Fitting a helical minibinder to RecU

A protein surface that mixes oily side chains with polar groups poses a double problem: a binder has to cover the oily parts while replacing the hydrogen bonds that buried polar groups once made with water. Here that surface belongs to the Holliday junction resolvase RecU, and the binder is a 64-residue helical miniprotein. All structures come from modelling, and the binding effects are predicted from them, not measured.

Target sequence: MSYANRGKWLESVITHVNQIYEMNNKAIIRKVPTDINYNTRTGKAFFKAKGMVDFVGISNGKMIAFDAKNTKGKSIPFNNIQPHQVDYLQKIKAHGGAAFLLIYFERYQELYALDIDEYVGLEETLDRKSIPYSYFENIEPVQSRNGIAFDYLDIM

Starting binder: MLTPLQRERARRRLPQYADVARINRGKIRAIRRSGLSRRVKRELIRKYRGYADMVVELYRRTLR

In silico complex, binder last:
Amino acid sequence: MSYANRGKWLESVITHVNQIYEMNNKAIIRKVPTDINYNTRTGKAFFKAKGMVDFVGISNGKMIAFDAKNTKGKSIPFNNIQPHQVDYLQKIKAHGGAAFLLIYFERYQELYALDIDEYVGLEETLDRKSIPYSYFENIEPVQSRNGIAFDYLDIM
Amino acid sequence: MLTPLQRERARRRLPQYADVARINRGKIRAIRRSGLSRRVKRELIRKYRGYADMVVELYRRTLR
């Protein structure tokens, strides 16, 4: 049992899936390194590359870009995604890439891939600060197929 | 408390995880039988085992 499985569980799961994608020659997808952390008590220098998201890669000549978010509740808050991350994802999609969010509902153990344009449409039309789980009842969760648990590229 | 839809979705995941495990065990067996060096075999098997551990955890969480 690795330390990563107890901390950032969703990130660890996605990292394992990405490793299998690479070993199976389906995709090369890597976590974008966290910017240099800024410790407010020590003044450690911080560099944040504006317009970056958690994961970027390529599959069959198509750029893949996404953020991964989890919730312990029955909804996913819009404020969990920064505006510059949304902008970056929309620009990737405008250039012909696949750009989306991976959303994990911990209480239901369900993972969803949500296209970035659909996410923006929900933010514009819902009179809420979050996307309720009931929205996701209308779409299929990410399946585990083709020898790949949480085969998130299969739904894209 | 899970809804009927959520229970059905959880039920579907178990055989999917089992299939994933079965397929990856086959890959490990193929690597062992291959002509690759012992060092390369060890590295590839380590990666597939790490993945298999993750799949087992997904299965166990579904049973809870």

Each trial mutates the running best, initially this starting binder. Target residues are marked as RecU's; all others are the binder's.

Trial 1. Which binds more strongly, the running best or a variant with Arg9→Ala, Arg13→Leu, Tyr17→Gly and Tyr51→Ser?

Prediction: The running best, by far. The variant cannot be placed reliably. In the original, Arg9 hydrogen-bonds to RecU's Tyr112, Arg13 bonds to the target backbone, Tyr17 rests on RecU's Ser144, and Tyr51 covers RecU's His16, Val17 and Ile20. Shortening them all probably strips support from both helices.

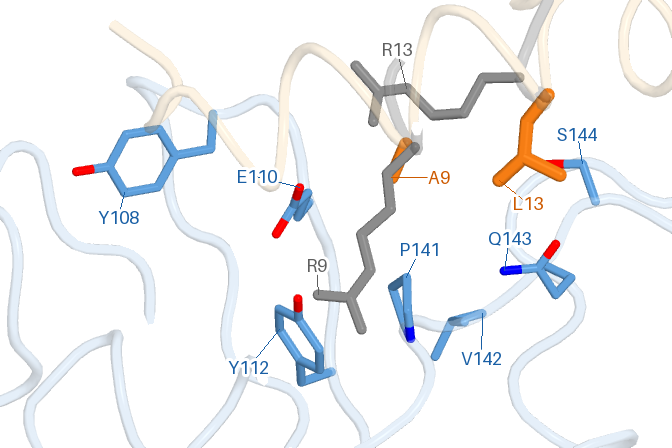
Arg9→Ala and Arg13→Leu overlaid on the earlier pose near RecU's Tyr108 and Tyr112, with old side chains gray, new ones orange and target residues blue. The close-ups each come from a single predicted structure, whose polar contacts are dashed; only those that persist from model to model count as bonds in the text.

Trial 2. What happens to binding with Arg13→Ile and Lys27→His?

Prediction: It gets much weaker, and the binder shifts. Arg13's hydrogen bond to the backbone of RecU's Tyr108 disappears, as does Lys27's to RecU's Asn24. Ile13, whose side chain cannot hydrogen-bond, only grazes RecU's Met23.

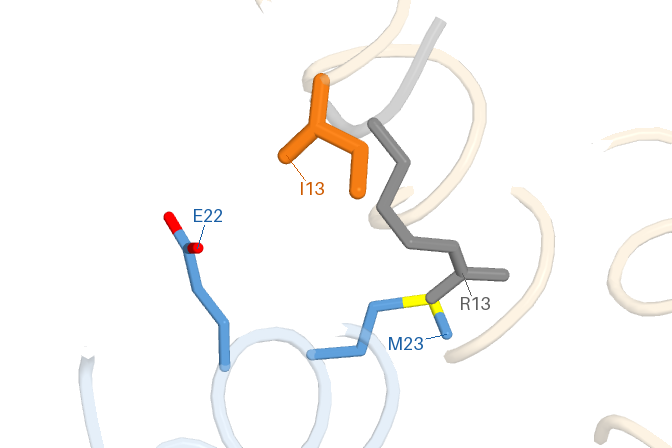
Arg13→Ile near RecU's Glu22 and Met23, with the old binder overlaid on the new pose.

Trial 3. Would Lys47→His and Tyr51→Trp hurt how the binder sticks?

Prediction: Yes, badly. Position 47 moves from RecU's Met23 to its His16. Trp51 still lies against the target but loses tyrosine's hydrogen bond to the backbone of RecU's Ala149, suggesting that a larger ring is no substitute for the hydroxyl.

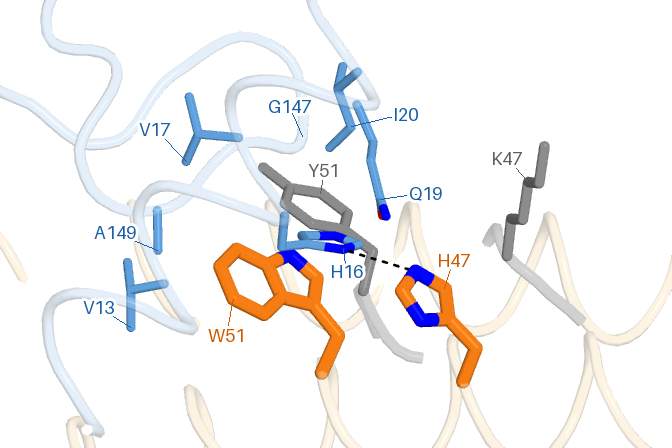
Tyr51→Trp and Lys47→His near RecU's His16, Val17 and Ala149.

Trial 4. What do Arg13→Gln, Leu44→Tyr, Tyr48→Phe and Leu58→Ala do to affinity?

Prediction: They lower it sharply. Gln13 loses arginine's backbone bond, and Tyr44 finds no lasting partner. Phe48 still covers RecU's Ile20 and Met23 but lacks the hydroxyl that bonded to its Asn24. Ala58 stays against RecU's Trp9 and Phe150, with less surface to offer. No single mutation can be blamed.

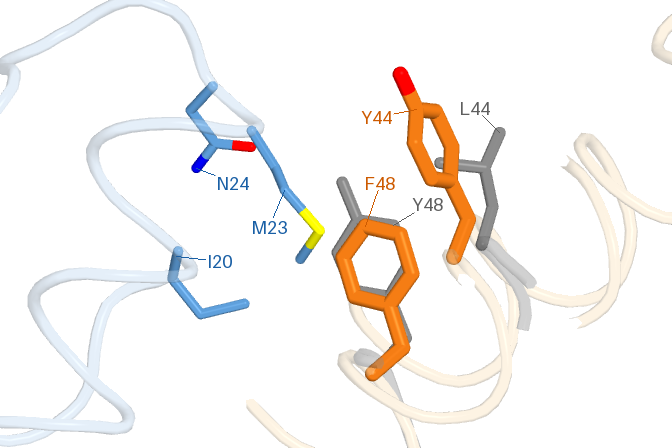
Tyr48→Phe and Leu44→Tyr near RecU's Ile20, Met23 and Asn24.

Trial 5. Is binding worse or better with Tyr48→Glu and Tyr51→Leu?

Prediction: Far worse. Both second-helix positions lose their hydrogen bonds. Glu48 also lets go of RecU's Ile20, and Leu51 of RecU's His16 and Val17. This largely oily patch probably suits broad rings better than a charge and a smaller side chain.

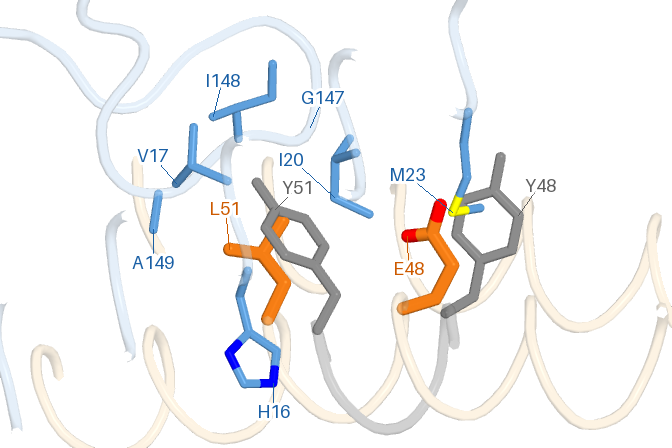
Tyr51→Leu and Tyr48→Glu near RecU's Ile20, Met23 and Ala149.

Trial 6. Do Arg13→Ile and Thr62→Asp favor or disfavor binding?

Prediction: They strongly disfavor it. In the running best, Arg13 and the backbone of Thr62 hydrogen-bond to RecU's Tyr108 and Gln109, respectively. That region may be disrupted, but the variant's placement is too uncertain to tell.

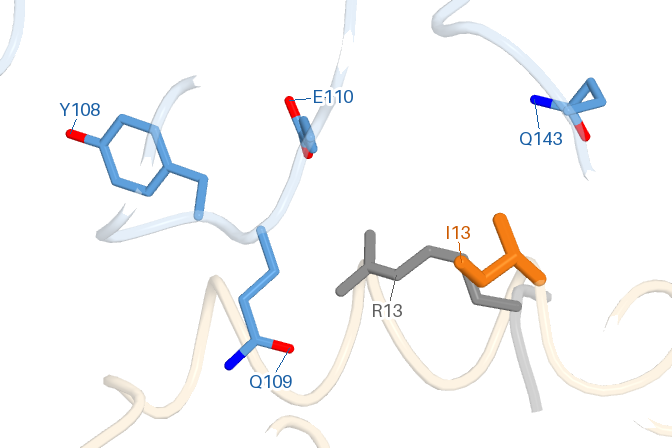
Arg13→Ile overlaid on the earlier pose near RecU's Tyr108, Gln109 and Glu110.

Trial 7. How does a variant with Tyr17→Asp and Val55→Leu rank against the running best?

Prediction: The running best binds much more strongly. Asp17 only brushes RecU's Ser144, where the tyrosine sat, while position 55 remains marginal. Arg13 and Arg61 also lose hydrogen bonds, so removing the ring may loosen the wider interface.

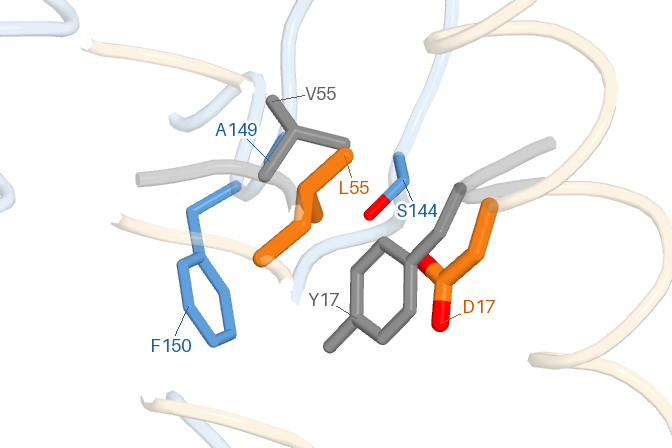
Tyr17→Asp and Val55→Leu near RecU's Ser144, Ala149 and Phe150.

Trial 8. What happens if we go with Val20→Gln and Arg61→Ser?

Prediction: Binding weakens greatly, and no dependable pose emerges. Val20 nestles against RecU's loop at Gly147, Ile148 and Ala149, where glutamine may be too long. Serine is probably too short to replace Arg61 against RecU's Trp9.

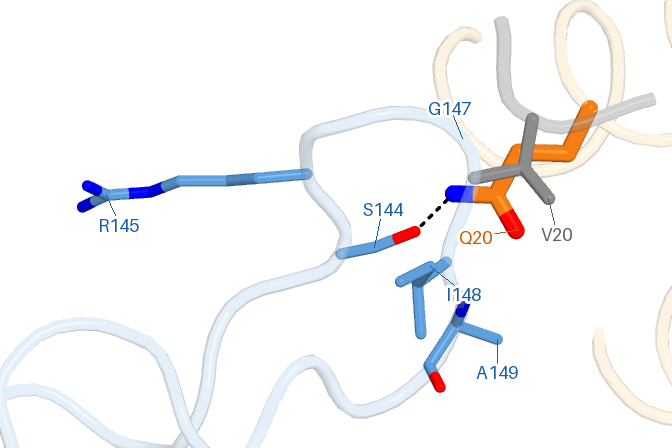
Val20→Gln near RecU's Gly147, Ile148 and Ala149.

Trial 9. Would Gln6→Ala and Glu57→Asp hurt binding?

Prediction: No, they should help. Ala6 retains little of glutamine's packing against RecU's Tyr108 and Tyr133, but Asp57 hydrogen-bonds to RecU's Trp9, whereas glutamate had no stable partner. The shorter acid may meet the indole NH more easily. Tyr51 also gains a bond to the backbone of RecU's Gly147. Either mutation could be responsible, and both carry forward.

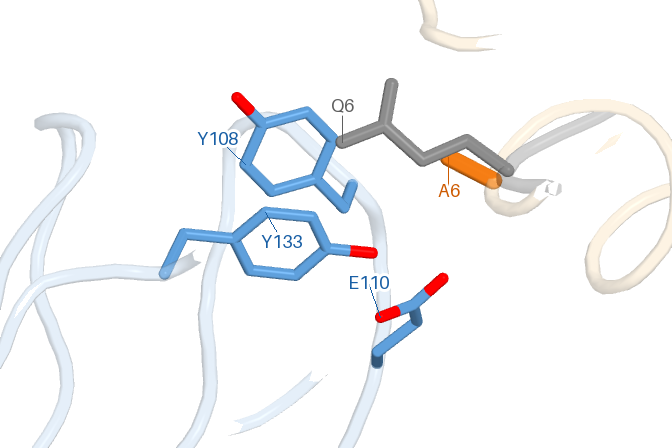
Gln6→Ala near RecU's Tyr108, Glu110 and Tyr133.

Trial 10. What do Arg9→Asn and Tyr51→Trp do to affinity?

Prediction: They lower it steeply. Asn9 bonds to RecU's Glu110, abandoning arginine's contacts with RecU's Tyr112, Ile139 and Pro141. Trp51 loses the backbone bonds to RecU's Gly147 and Ala149, again pointing to the value of the tyrosine hydroxyl.

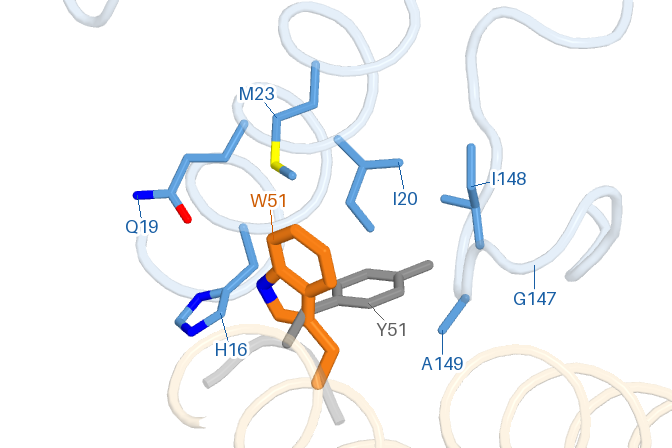
Tyr51→Trp near RecU's His16, Ile20, Gly147 and Ala149.

Trial 11. Is binding worse or better with Arg9→Met and Tyr17→Leu?

Prediction: Much worse. Leu17 keeps contact with RecU's Ser144 and adds its Ala149. Met9 still lies on RecU's Pro141 but makes none of arginine's hydrogen bonds, which seems the likelier cost.

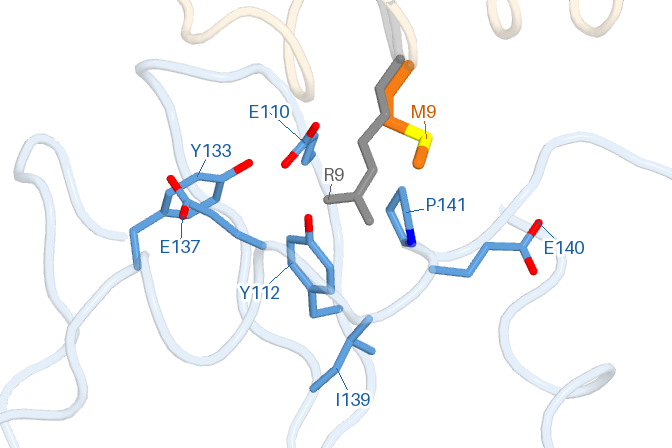
Arg9→Met near RecU's Tyr112, Ile139 and Pro141.

Trial 12. Do Val20→Thr and Met54→Val favor or disfavor binding?

Prediction: They favor it. Threonine has roughly valine's shape, and its hydroxyl turns a packing contact with RecU's Ser144 into a hydrogen bond. Val54 covers RecU's Val13 and His16 as methionine did, while Lys27 loses its bond to RecU's Asn24. Polarity without extra bulk plausibly helps at position 20, though its effect is not isolated. Both mutations join the running best.

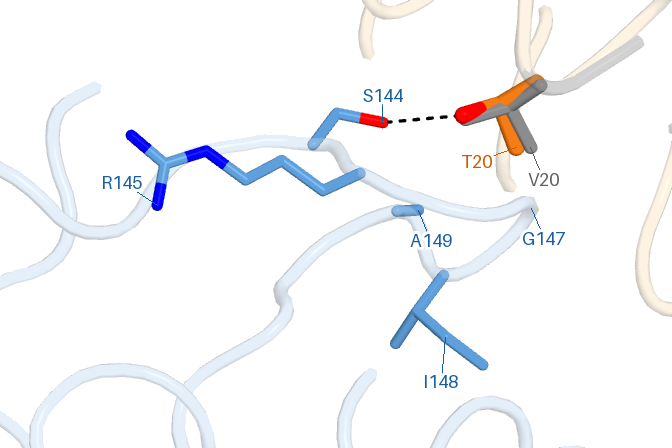
Val20→Thr near RecU's Ser144, Gly147 and Ala149.

Trial 13. Which binds more strongly, the running best or a variant with Arg9→Lys and Arg13→His?

Prediction: The running best, by a wide margin. Lys9 keeps a backbone bond to RecU's Glu137 and finds its Tyr133, but loses the bonds to RecU's Tyr112, Phe136 and Ile139. His13 drops the backbone bond to RecU's Gln109. Arginine's fan of hydrogen-bond donors seems to matter beyond its charge.

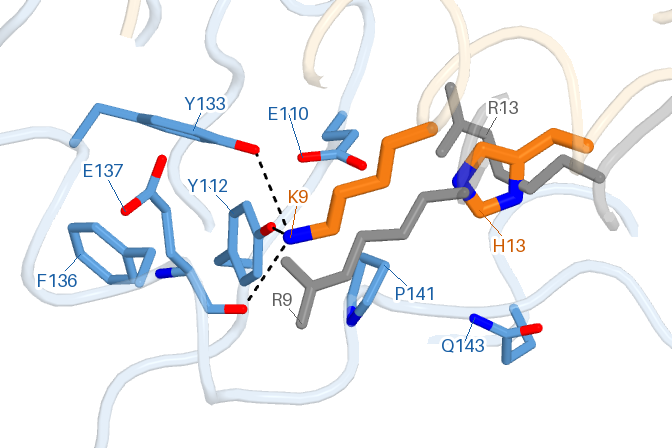
Arg9→Lys and Arg13→His near RecU's Tyr112, Tyr133 and Glu137.

Trial 14. What happens to binding with Leu2→Phe and Tyr48→Lys?

Prediction: It gets far weaker, with no trustworthy pose to show why. Beforehand, Leu2 touches RecU's Tyr108, and Tyr48 covers RecU's Ile20 and Met23. Those nonpolar partners may be a poor match for a charged lysine.

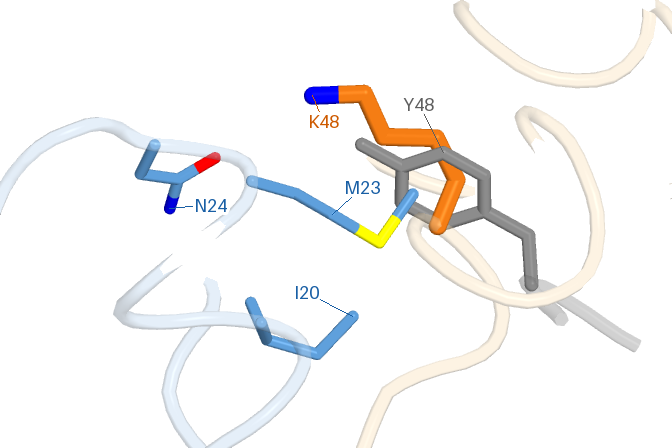
Tyr48→Lys overlaid on the earlier pose near RecU's Ile20, Met23 and Asn24.

Trial 15. Would Tyr17→Phe, Ile31→Val, Leu44→Lys and Lys47→Ile hurt the binder's grip?

Prediction: No, they should strengthen it. Phe17 stays on RecU's Ser144 and adds its Ala149. Lys44 settles against RecU's Met23, which leucine only skimmed, while Ile47 keeps that same partner and adds RecU's Gln19. Position 31 has no regular contact either way. Broader packing may explain the gain, and all four mutations are kept.

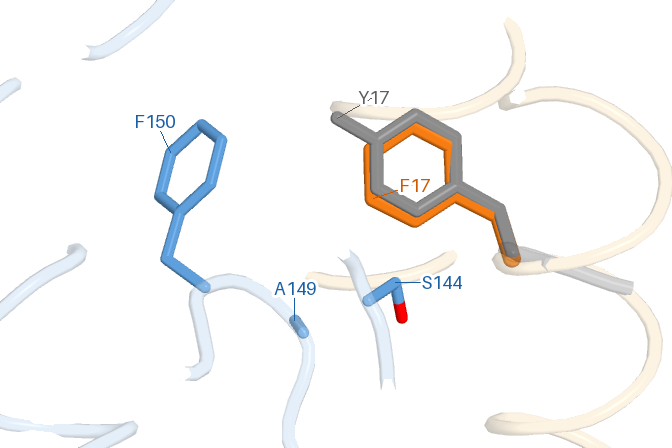
Tyr17→Phe near RecU's Ser144, Ala149 and Phe150.

Trial 16. What do Ile47→Met, Tyr51→Arg, Val55→Leu and Leu58→Glu do to affinity?

Prediction: They lower it greatly, and the variant's position is uncertain. Tyr51 bridges a target helix and loop, and Leu58 sits against RecU's Trp9 and Phe150. Burying charges in these largely nonpolar places is probably costly.

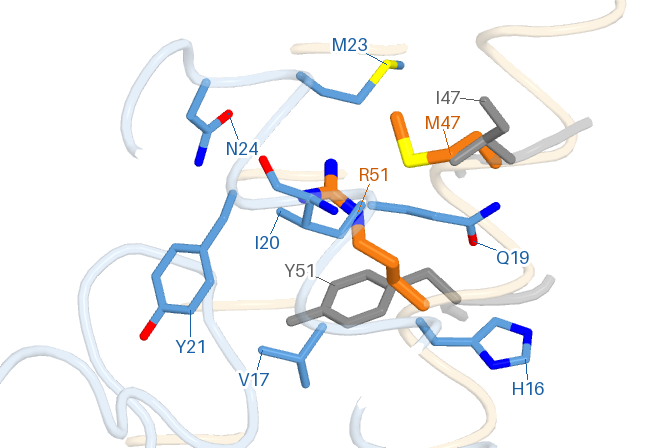
Tyr51→Arg and Ile47→Met overlaid on the earlier pose near RecU's His16, Ile20 and Met23.

The overall best is the design from trial 15, carrying Gln6→Ala, Tyr17→Phe, Val20→Thr, Ile31→Val, Leu44→Lys, Lys47→Ile, Met54→Val and Glu57→Asp. It is predicted to bind far better than the start, through a confidently modelled interface.

Final binder: MLTPLARERARRRLPQFADTARINRGKIRAVRRSGLSRRVKREKIRIYRGYADVVVDLYRRTLR

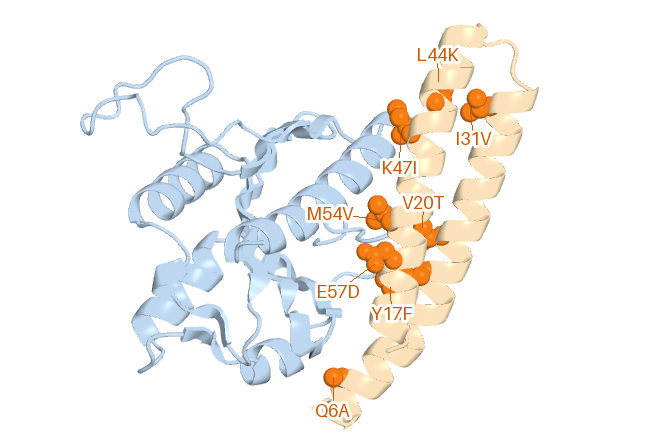
The final complex, with RecU pale blue, the binder pale orange and side chains that differ from the start as orange spheres.

What does RecU want from a binder? Every trial combines mutations, so the preferences at each position are inferences. On the first helix, the predictions favor arginine at 9 and 13. Both hydrogen-bond to the target backbone, with Arg9 also reaching RecU's Tyr112 and Arg13 forming a salt bridge with RecU's Glu110. Against RecU's loop from Ser144 to Ala149, they favor an aromatic ring at 17 and a compact, hydrogen-bonding threonine at 20.

On the second helix, the predictions favor tyrosine at 48 and 51, with Tyr51 supplying both packing and backbone hydrogen bonds. Nonpolar side chains at 47, 54 and 58 extend the packing, Lys44 adds contact with RecU's Met23, and Asp57 offers a short acceptor to RecU's Trp9. They argue against replacing either arginine or either tyrosine, even with a close relative, against a long side chain at 20, and against charges at 17, 48, 51 or 58.